The target is a bacterial cytidyltransferase-like domain-containing protein, or possibly one domain of it. Its binding site is made mostly of loops and helices, with hydrophobic side chains lying among histidines, arginines and aspartates.

Target sequence: MDPMNNLRRLGMVARWKPVHLGHAAVLEALLDQAEEVVIGIGSSNRYDLHNPFTLDETAEMIRRVLGDDGRYSLIPVPDLGHGPRWREMVAGLMGPLDLFVTANAYVRDLLQDVYPITHPVRLVPPERRIPLDGTAVRKAMARGDGWRPLVPPPVAALIDERGLAQRFRREFGLATLALDTPPPID

The starting design was a 70-residue minibinder: KKLTDKEKLKLYKKYKKKLKKKLGDKDEKKFKGYADFLYDIIFAEDNEEEIMYSVATFFAWSVDDFDDFF

Here is the predicted structure of the unmutated complex.
């Protein structure tokens, strides 16, 4: 990324579920790099093991990290079950971008002919890079312990206020922990 | 410590092997996409500590995550 140029418009789509410290660093870096940032909330039409927070809950988590800043917008980006239609939808929703940011190789493959692509690691200053993933956060939440230090304090407050950790554990906790169970040998 | 291009290429080859091991033979396009990301990340900087931290972050954010975008 060229830190000598202030980009005009960036876009990124991710699930943000929940917004954790690694996500927060990325979100802040997006606003540091561009005049306008379009943030897509992926899988906005899903509520399941991998999408255990609603669109509204996820949007509020992002707003608590970024605050009242007129330079970003949040858009729902639903799953369509069809890569080429999803590509067309995202291009329509986001319009022209100087750079599209994604950590996902499949999304890169879909959009690389539409936008210049970069990985979010390249936008975050080295001292802010946190090698944390959403699976680690959700597993901690499933265990009922250790998740609060992995998310920004305003996000932890939201989760507490709305009982979202208890809801997550009740609805998805066992399934989340079972993801590491090896298949039967025989 | 500043790494030369040759040293960066050695790191790329090392972590490309780790990437292949984690992804297996499942999807050659996916492997290529992540390998291209890894290359860009390693060659974007010269400082060894920053490169190593970036590589660790790349794996956490891209490779070790269960999140399926579709």
């Amino acid at each position: 990324m060229d830190p000598m140029n202030n980009l005009r418009r960036l876009g990124m789509v991710a699930r943000w579920k929940p917004v954790h410290l690694g996500h927060a660093a990325v979100l802040e870096a997006l606003l540091d790099q561009a005049e306008e940032v379009v943030i897509g909330i992926g899988s906005s039409n899903r509520y399941d093991l991998h999408n255990p927070f609603t669109l509204d809950e996820t949007a509020e988590m992002i707003r608590r990290v970024l605050g009242d800043d007129g330079r970003y917008s949040l858009i729902p980006v639903p799953d369509l079950g069809h890569g080429p239609r999803w590509r067309e939808m995202v291009a329509g929703l986001m319009g022209p971008l100087d750079l599209f940011v994604t950590a996902n190789a499949y999304v890169r493959d879909l959009l690389q002919d539409v936008y210049p692509i970069t990985h979010p690691v390249r936008l975050v200053p080295p001292e802010r890079r946190i090698p944390l993933d959403g699976t680690a956060v959700r597993k901690a939440m499933a265990r009922g312990d250790g998740w609060r230090p992995l998310v920004p304090p305003p996000v932890a407050a939201l989760i507490d206020e709305r009982g979202l950790a208890q809801r997550f554990r009740r609805e998805f906790g066992l399934a989340t922990l079972a993801l590491d169970t090896p298949p039967p040998i025989d | 410590k500043k790494l030369t291009d040759k040293e960066k290429l050695k790191l790329y080859k090392k972590y490309k092997k780790k990437l292949k091991k984690k992804l297996g033979d499942k999807d050659e396009k996916k492997f290529k996409g992540y390998a291209d990301f890894l290359y860009d990340i390693i060659f974007a900087e010269d400082n060894e500590e920053e490169i190593m931290y970036s590589v660790a972050t790349f794996f956490a954010w891209s490779v070790d995550d269960f999140d399926d975008f579709f």

Every structure and binding effect described here was predicted by computation, not measured. Each variant was built on the running best, and all mutations were in the binder.

## Ile41Trp/Phe70Tyr

Ile41, in binder helix 2, rested against target His119 and Val121, while the terminal Phe70 grazed target Arg15. With both mutations applied, predicted binding was greatly reduced. No reliable pose emerged. Tryptophan may have been too bulky, but neither mutation was tested alone.

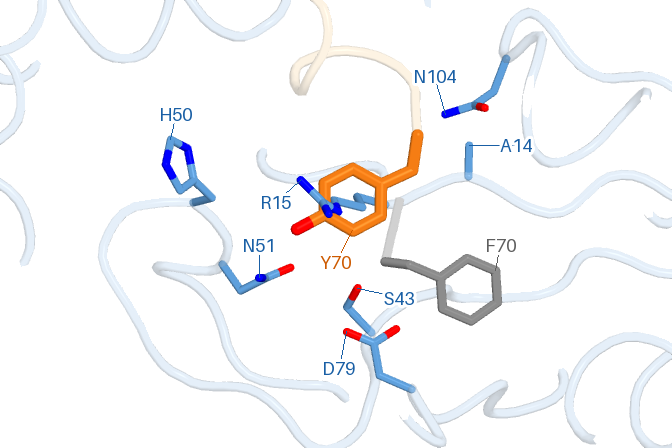
Phe70Tyr overlaid on the earlier pose near target Arg15, His50 and Asn104, with the old side chain gray, the new one orange and target residues blue. Throughout, dashed lines are the polar contacts of just the one model drawn; the text counts only contacts that most of the models share.

## Phe37Leu

Phe37, in helix 2, contacted target Thr102, Arg108, Ile117 and His119. The Phe37Leu variant was one to drop, predicted to bind worse. Leucine reached only target Ala105 and Arg108, suggesting that the broad ring was needed to span this patch.

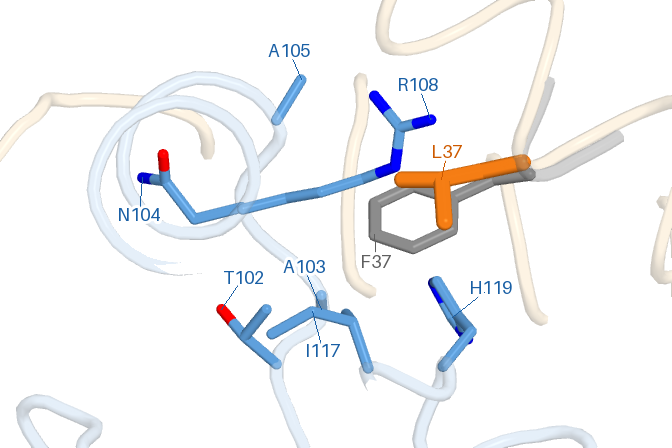
Phe37Leu among target Thr102, Ala105, Arg108, Ile117 and His119.

## Phe58Leu

Phe58, in helix 3, leaned on target His119. The binder bearing Phe58Leu was predicted to stick less well than the running best. Leucine kept that contact, but binder Ile41 lost its own with the histidine. An aromatic ring may have organized this cluster better.

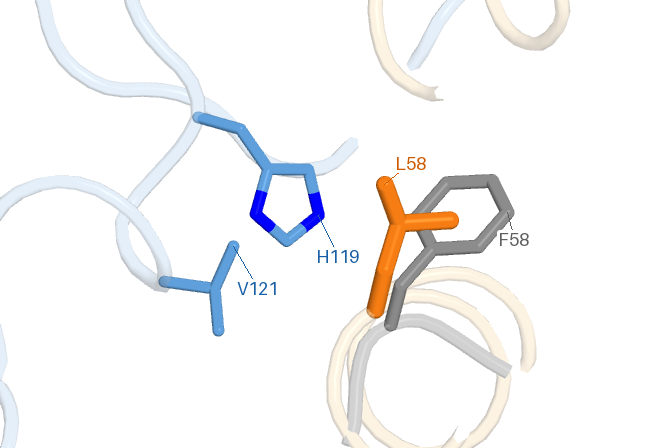
Phe58Leu beside target His119 and Val121.

## Glu50Leu/Asp68Glu

Glu50, in helix 3, touched target Pro126, and Asp68, in the tail, touched target Arg15. The computed affinity roughly equaled that of the running best, so the pair was not kept. Leucine still met the proline, and Glu68 made a backbone hydrogen bond to the arginine, apparently an even trade.

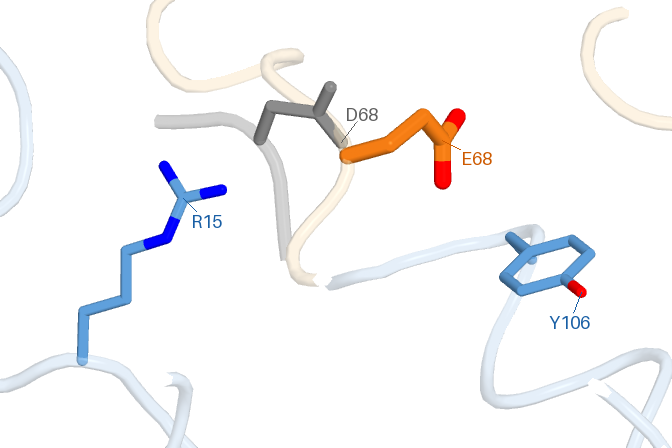
Asp68Glu near target Arg15 and Tyr106.

## Tyr34Phe

Tyr34, in helix 2, lay against target Asn104 and Ala105 and hydrogen-bonded to the latter's backbone. The binder with Tyr34Phe was predicted to underperform the running best by a wide margin. Phenylalanine kept only the packing against alanine, and the salt bridge from binder Lys29 to target Asp109 also vanished. The missing hydroxyl had probably anchored this part of the helix.

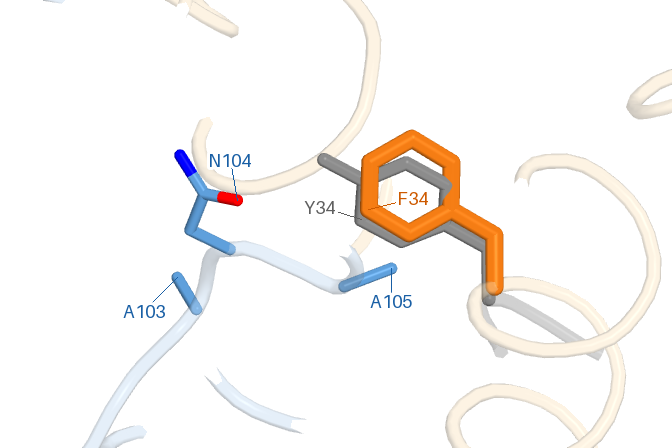
Tyr34Phe beside target Ala103, Asn104 and Ala105.

## Phe58Tyr/Asp64Lys

In helix 3, Phe58 contacted target His119 and Asp64 brushed target Asp133. With both mutations in place, the modelled binder fell short of the running best. Tyrosine kept the histidine contact and lysine settled against the aspartate, while binder Trp61 lost its packing with target Ile130. Lysine should suit an acidic neighbor, but its effect could not be separated from the tyrosine's.

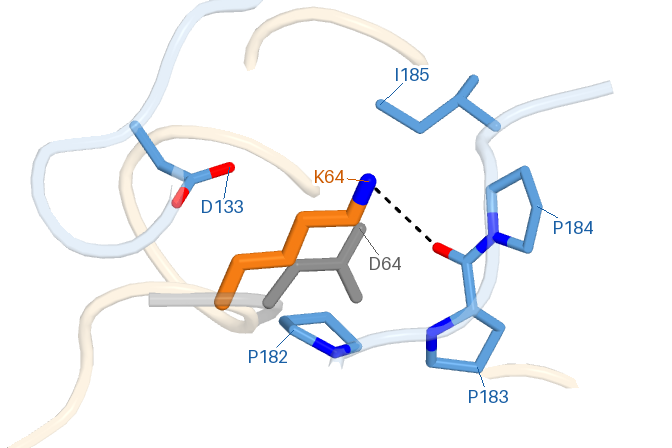
Asp64Lys near target Asp133, Pro182 and Ile185.

## Asp64Asn

Asp64, on the fringe of target Asp133, was next changed alone. With Asp64Asn applied, predicted binding was enhanced, and this became the running best. Asparagine made just as little contact, so the gain may have come from easing repulsion between two carboxylates.

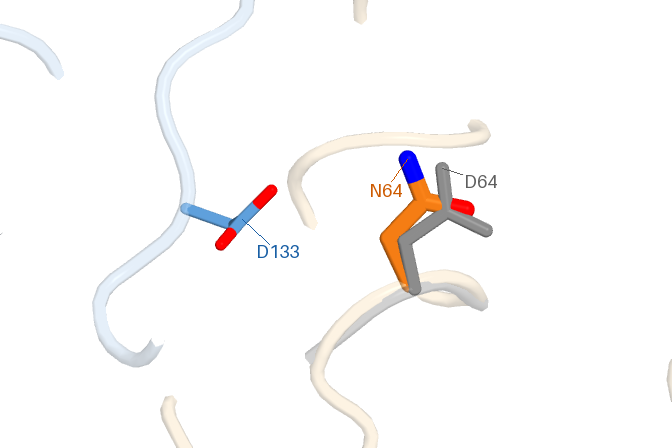
Asp64Asn beside target Asp133.

## Phe59Leu/Asn64Phe

Phe59, in helix 3, had no lasting target contact, and Asn64 only skimmed target Asp133. This variant was dropped for weaker predicted binding. Leu59 grazed target Ile185, while Phe64 lay against target Asp133, Pro182 and Ile185. The extra packing may have been outweighed by covering a carboxylate or by losing the Phe59 ring.

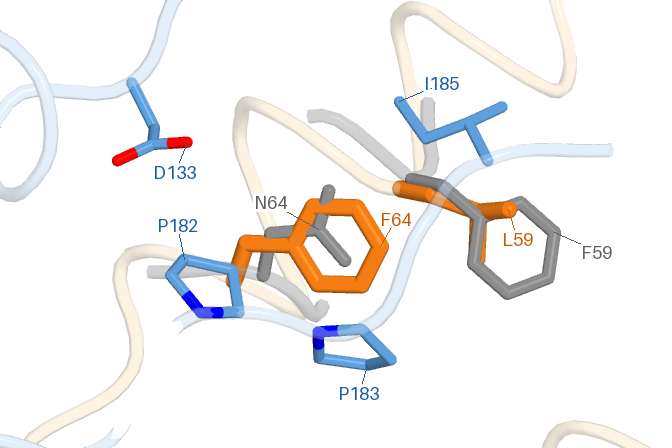
Phe59Leu/Asn64Phe with target Asp133, Pro182, Pro183 and Ile185.

## Tyr34Met

Tyr34 still held target Asn104 and Ala105. The binder bearing Tyr34Met was expected to stick worse than the running best. Like phenylalanine, methionine touched only the alanine and lacked the hydrogen bond, again pointing to the hydroxyl. New contacts elsewhere, including a salt bridge from binder Lys18 to target Asp186, may have softened the loss.

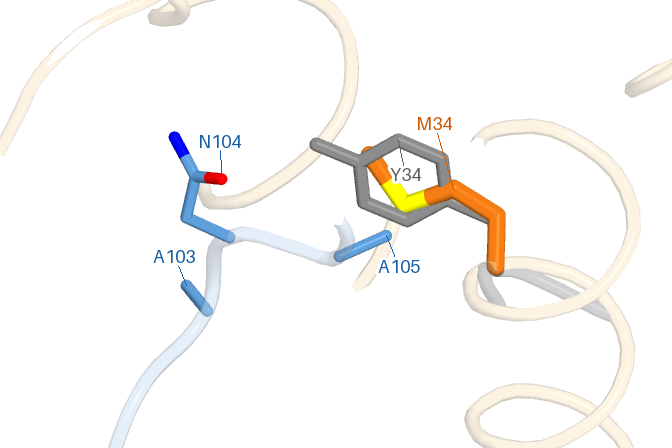
Tyr34Met next to target Ala103, Asn104 and Ala105.

## Phe66Leu

Phe66, in the tail, made glancing contact with target Asn104. The predicted affinity conferred by Phe66Leu exceeded that of the running best, and it was carried forward with Asp64Asn. Leucine had no stable target partner, so the contacts did not explain the gain. Perhaps the smaller side chain let the tail settle more easily.

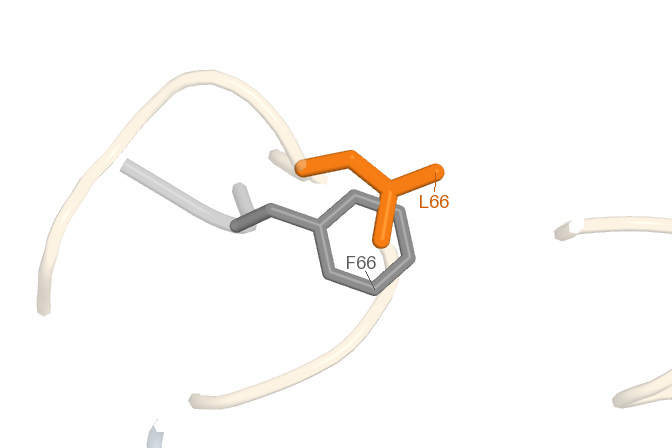
Phe66Leu, with no target residue close enough to draw.

## Ser54Asp

Ser54, in helix 3, hydrogen-bonded to target Arg129. The binder with Ser54Asp fell far behind the running best in predicted binding. Aspartate formed a salt bridge with that arginine but also pressed against target Val121, and binder Phe69 and Phe70 lost contacts. Burying a charge beside valine probably cost more than the salt bridge returned.

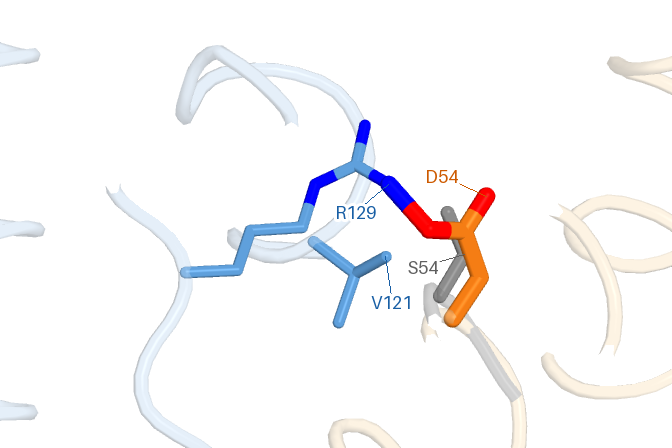
Ser54Asp with target Val121 and Arg129.

## Glu45Gln/Asp65Gly

Both binder loop residues formed salt bridges, Glu45 with target Arg129 and Asp65 with target Arg138. Asp65 also hydrogen-bonded to target Thr135, though it sat near the like-charged Asp133. With the pair in place, the binder was predicted to underperform the running best. Glutamine scarcely reached its arginine and glycine held nothing. Lost polar contacts or a floppier tail could have been responsible.

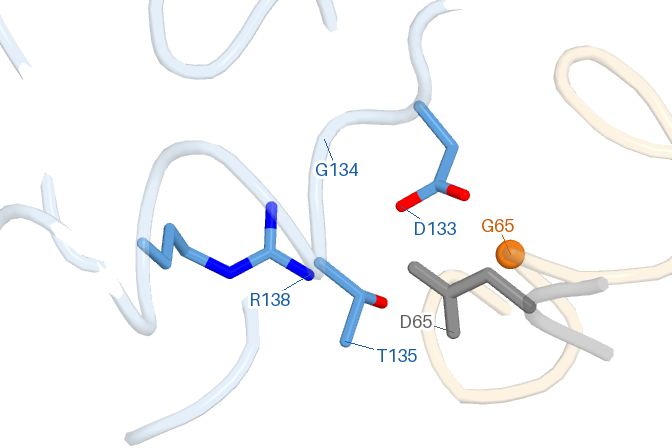
Asp65Gly near target Asp133, Thr135 and Arg138.

## Tyr53Asn/Ala60Ile

In helix 3, Tyr53 lay on target Arg129 and Pro131 and hydrogen-bonded to the arginine's backbone, while Ala60 touched target Pro131 and Leu132. With both mutations applied, computed binding improved, giving a new running best. Asn53 contacted target Pro126 and hydrogen-bonded to Arg129, and Ile60 kept alanine's partners, plausibly covering them more fully. Binder Asn64 also gained a hydrogen bond to target Asp133, although binder Glu45 lost its salt bridge. Neither mutation could be credited alone.

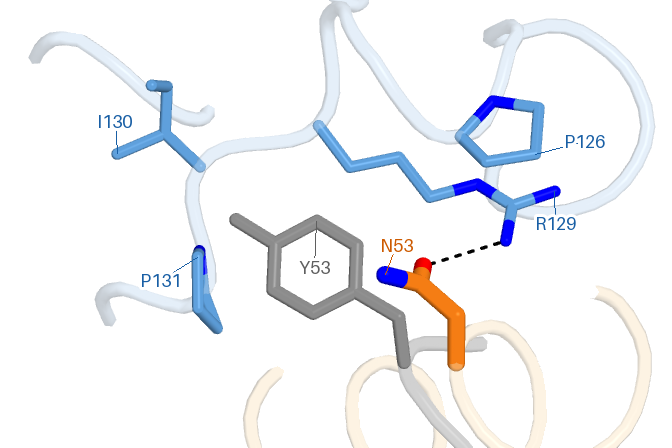
Tyr53Asn beside target Pro126, Arg129 and Pro131.

## Ile41Asn

Ile41 now nestled against target His119, Val121 and Arg122. The Ile41Asn variant was one to discard, with far weaker predicted binding. Asparagine made hydrogen bonds to target Thr118, His119 and Arg122 but left the valine, and binder Asp36 lost its salt bridge to target Arg108. The polar contacts apparently could not replace hydrophobic packing.

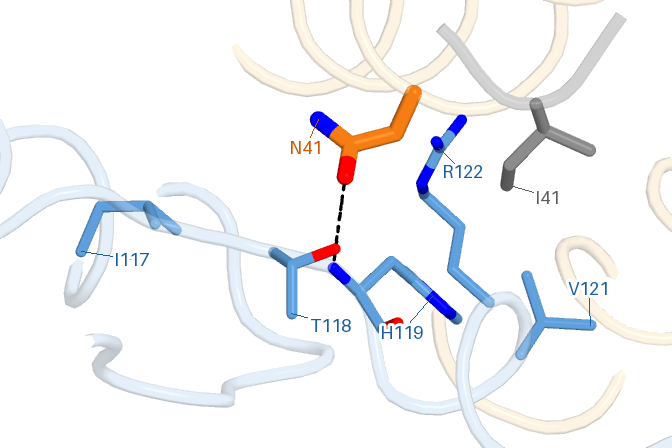
Ile41Asn among target Thr118, His119, Val121 and Arg122.

## Asp68Glu

Asp68 now lay near target Asp133, hydrogen-bonded to the Gly134 backbone and paired with Arg138. The predicted affinity conferred by Asp68Glu trailed that of the running best. Glutamate formed salt bridges with target Arg15 and Arg138 but gave up the glycine contact. The same mutation had been neutral alongside Glu50Leu, so its effect probably depended on that partner or on the tail's arrangement.

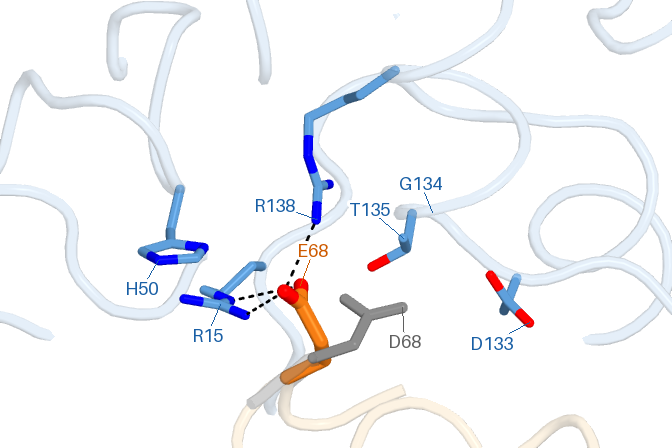
Asp68Glu with target Arg15, Asp133, Gly134 and Arg138.

## The final design

The overall best carried Tyr53Asn/Ala60Ile/Asp64Asn/Phe66Leu. It was predicted to bind far better than the start, with a confidently modelled interface.

Final sequence: KKLTDKEKLKLYKKYKKKLKKKLGDKDEKKFKGYADFLYDIIFAEDNEEEIMNSVATFFIWSVNDLDDFF

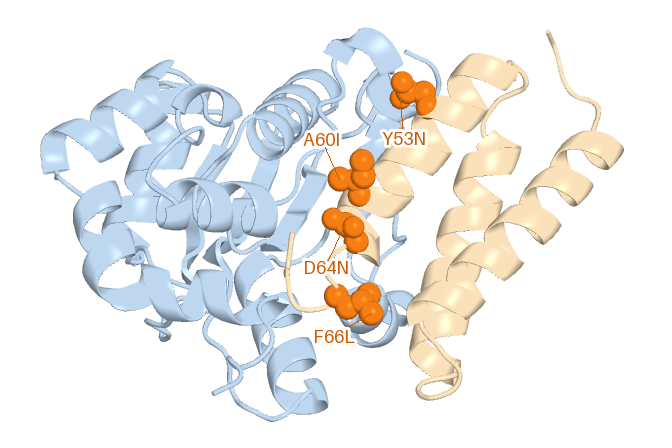
The final complex, with the target pale blue, the binder pale orange and side chains that differ from the start as orange spheres.

## What this target wants

In binder helix 2, the predictions favored a hydrogen-bonding tyrosine at 34, an aromatic ring at 37 and a medium-sized hydrophobe at 41. In helix 3, they favored small, neutral Ser54, aromatic Phe58, Asn53 together with Ile60, and a neutral amide at 64. Binder Trp61 and Ser62 were never varied, but both engaged target His119, as did binder positions 37, 41 and 58. The favored tail had Leu66, aspartates at 65 and 68, and Phe69 and Phe70 resting against the target.

The predictions argued against removing the hydroxyl at 34, shrinking the rings at 37 or 58, making 41 polar or putting a negative charge at 54. Added hydrogen bonds and salt bridges were poor guides when they came at the expense of hydrophobic packing.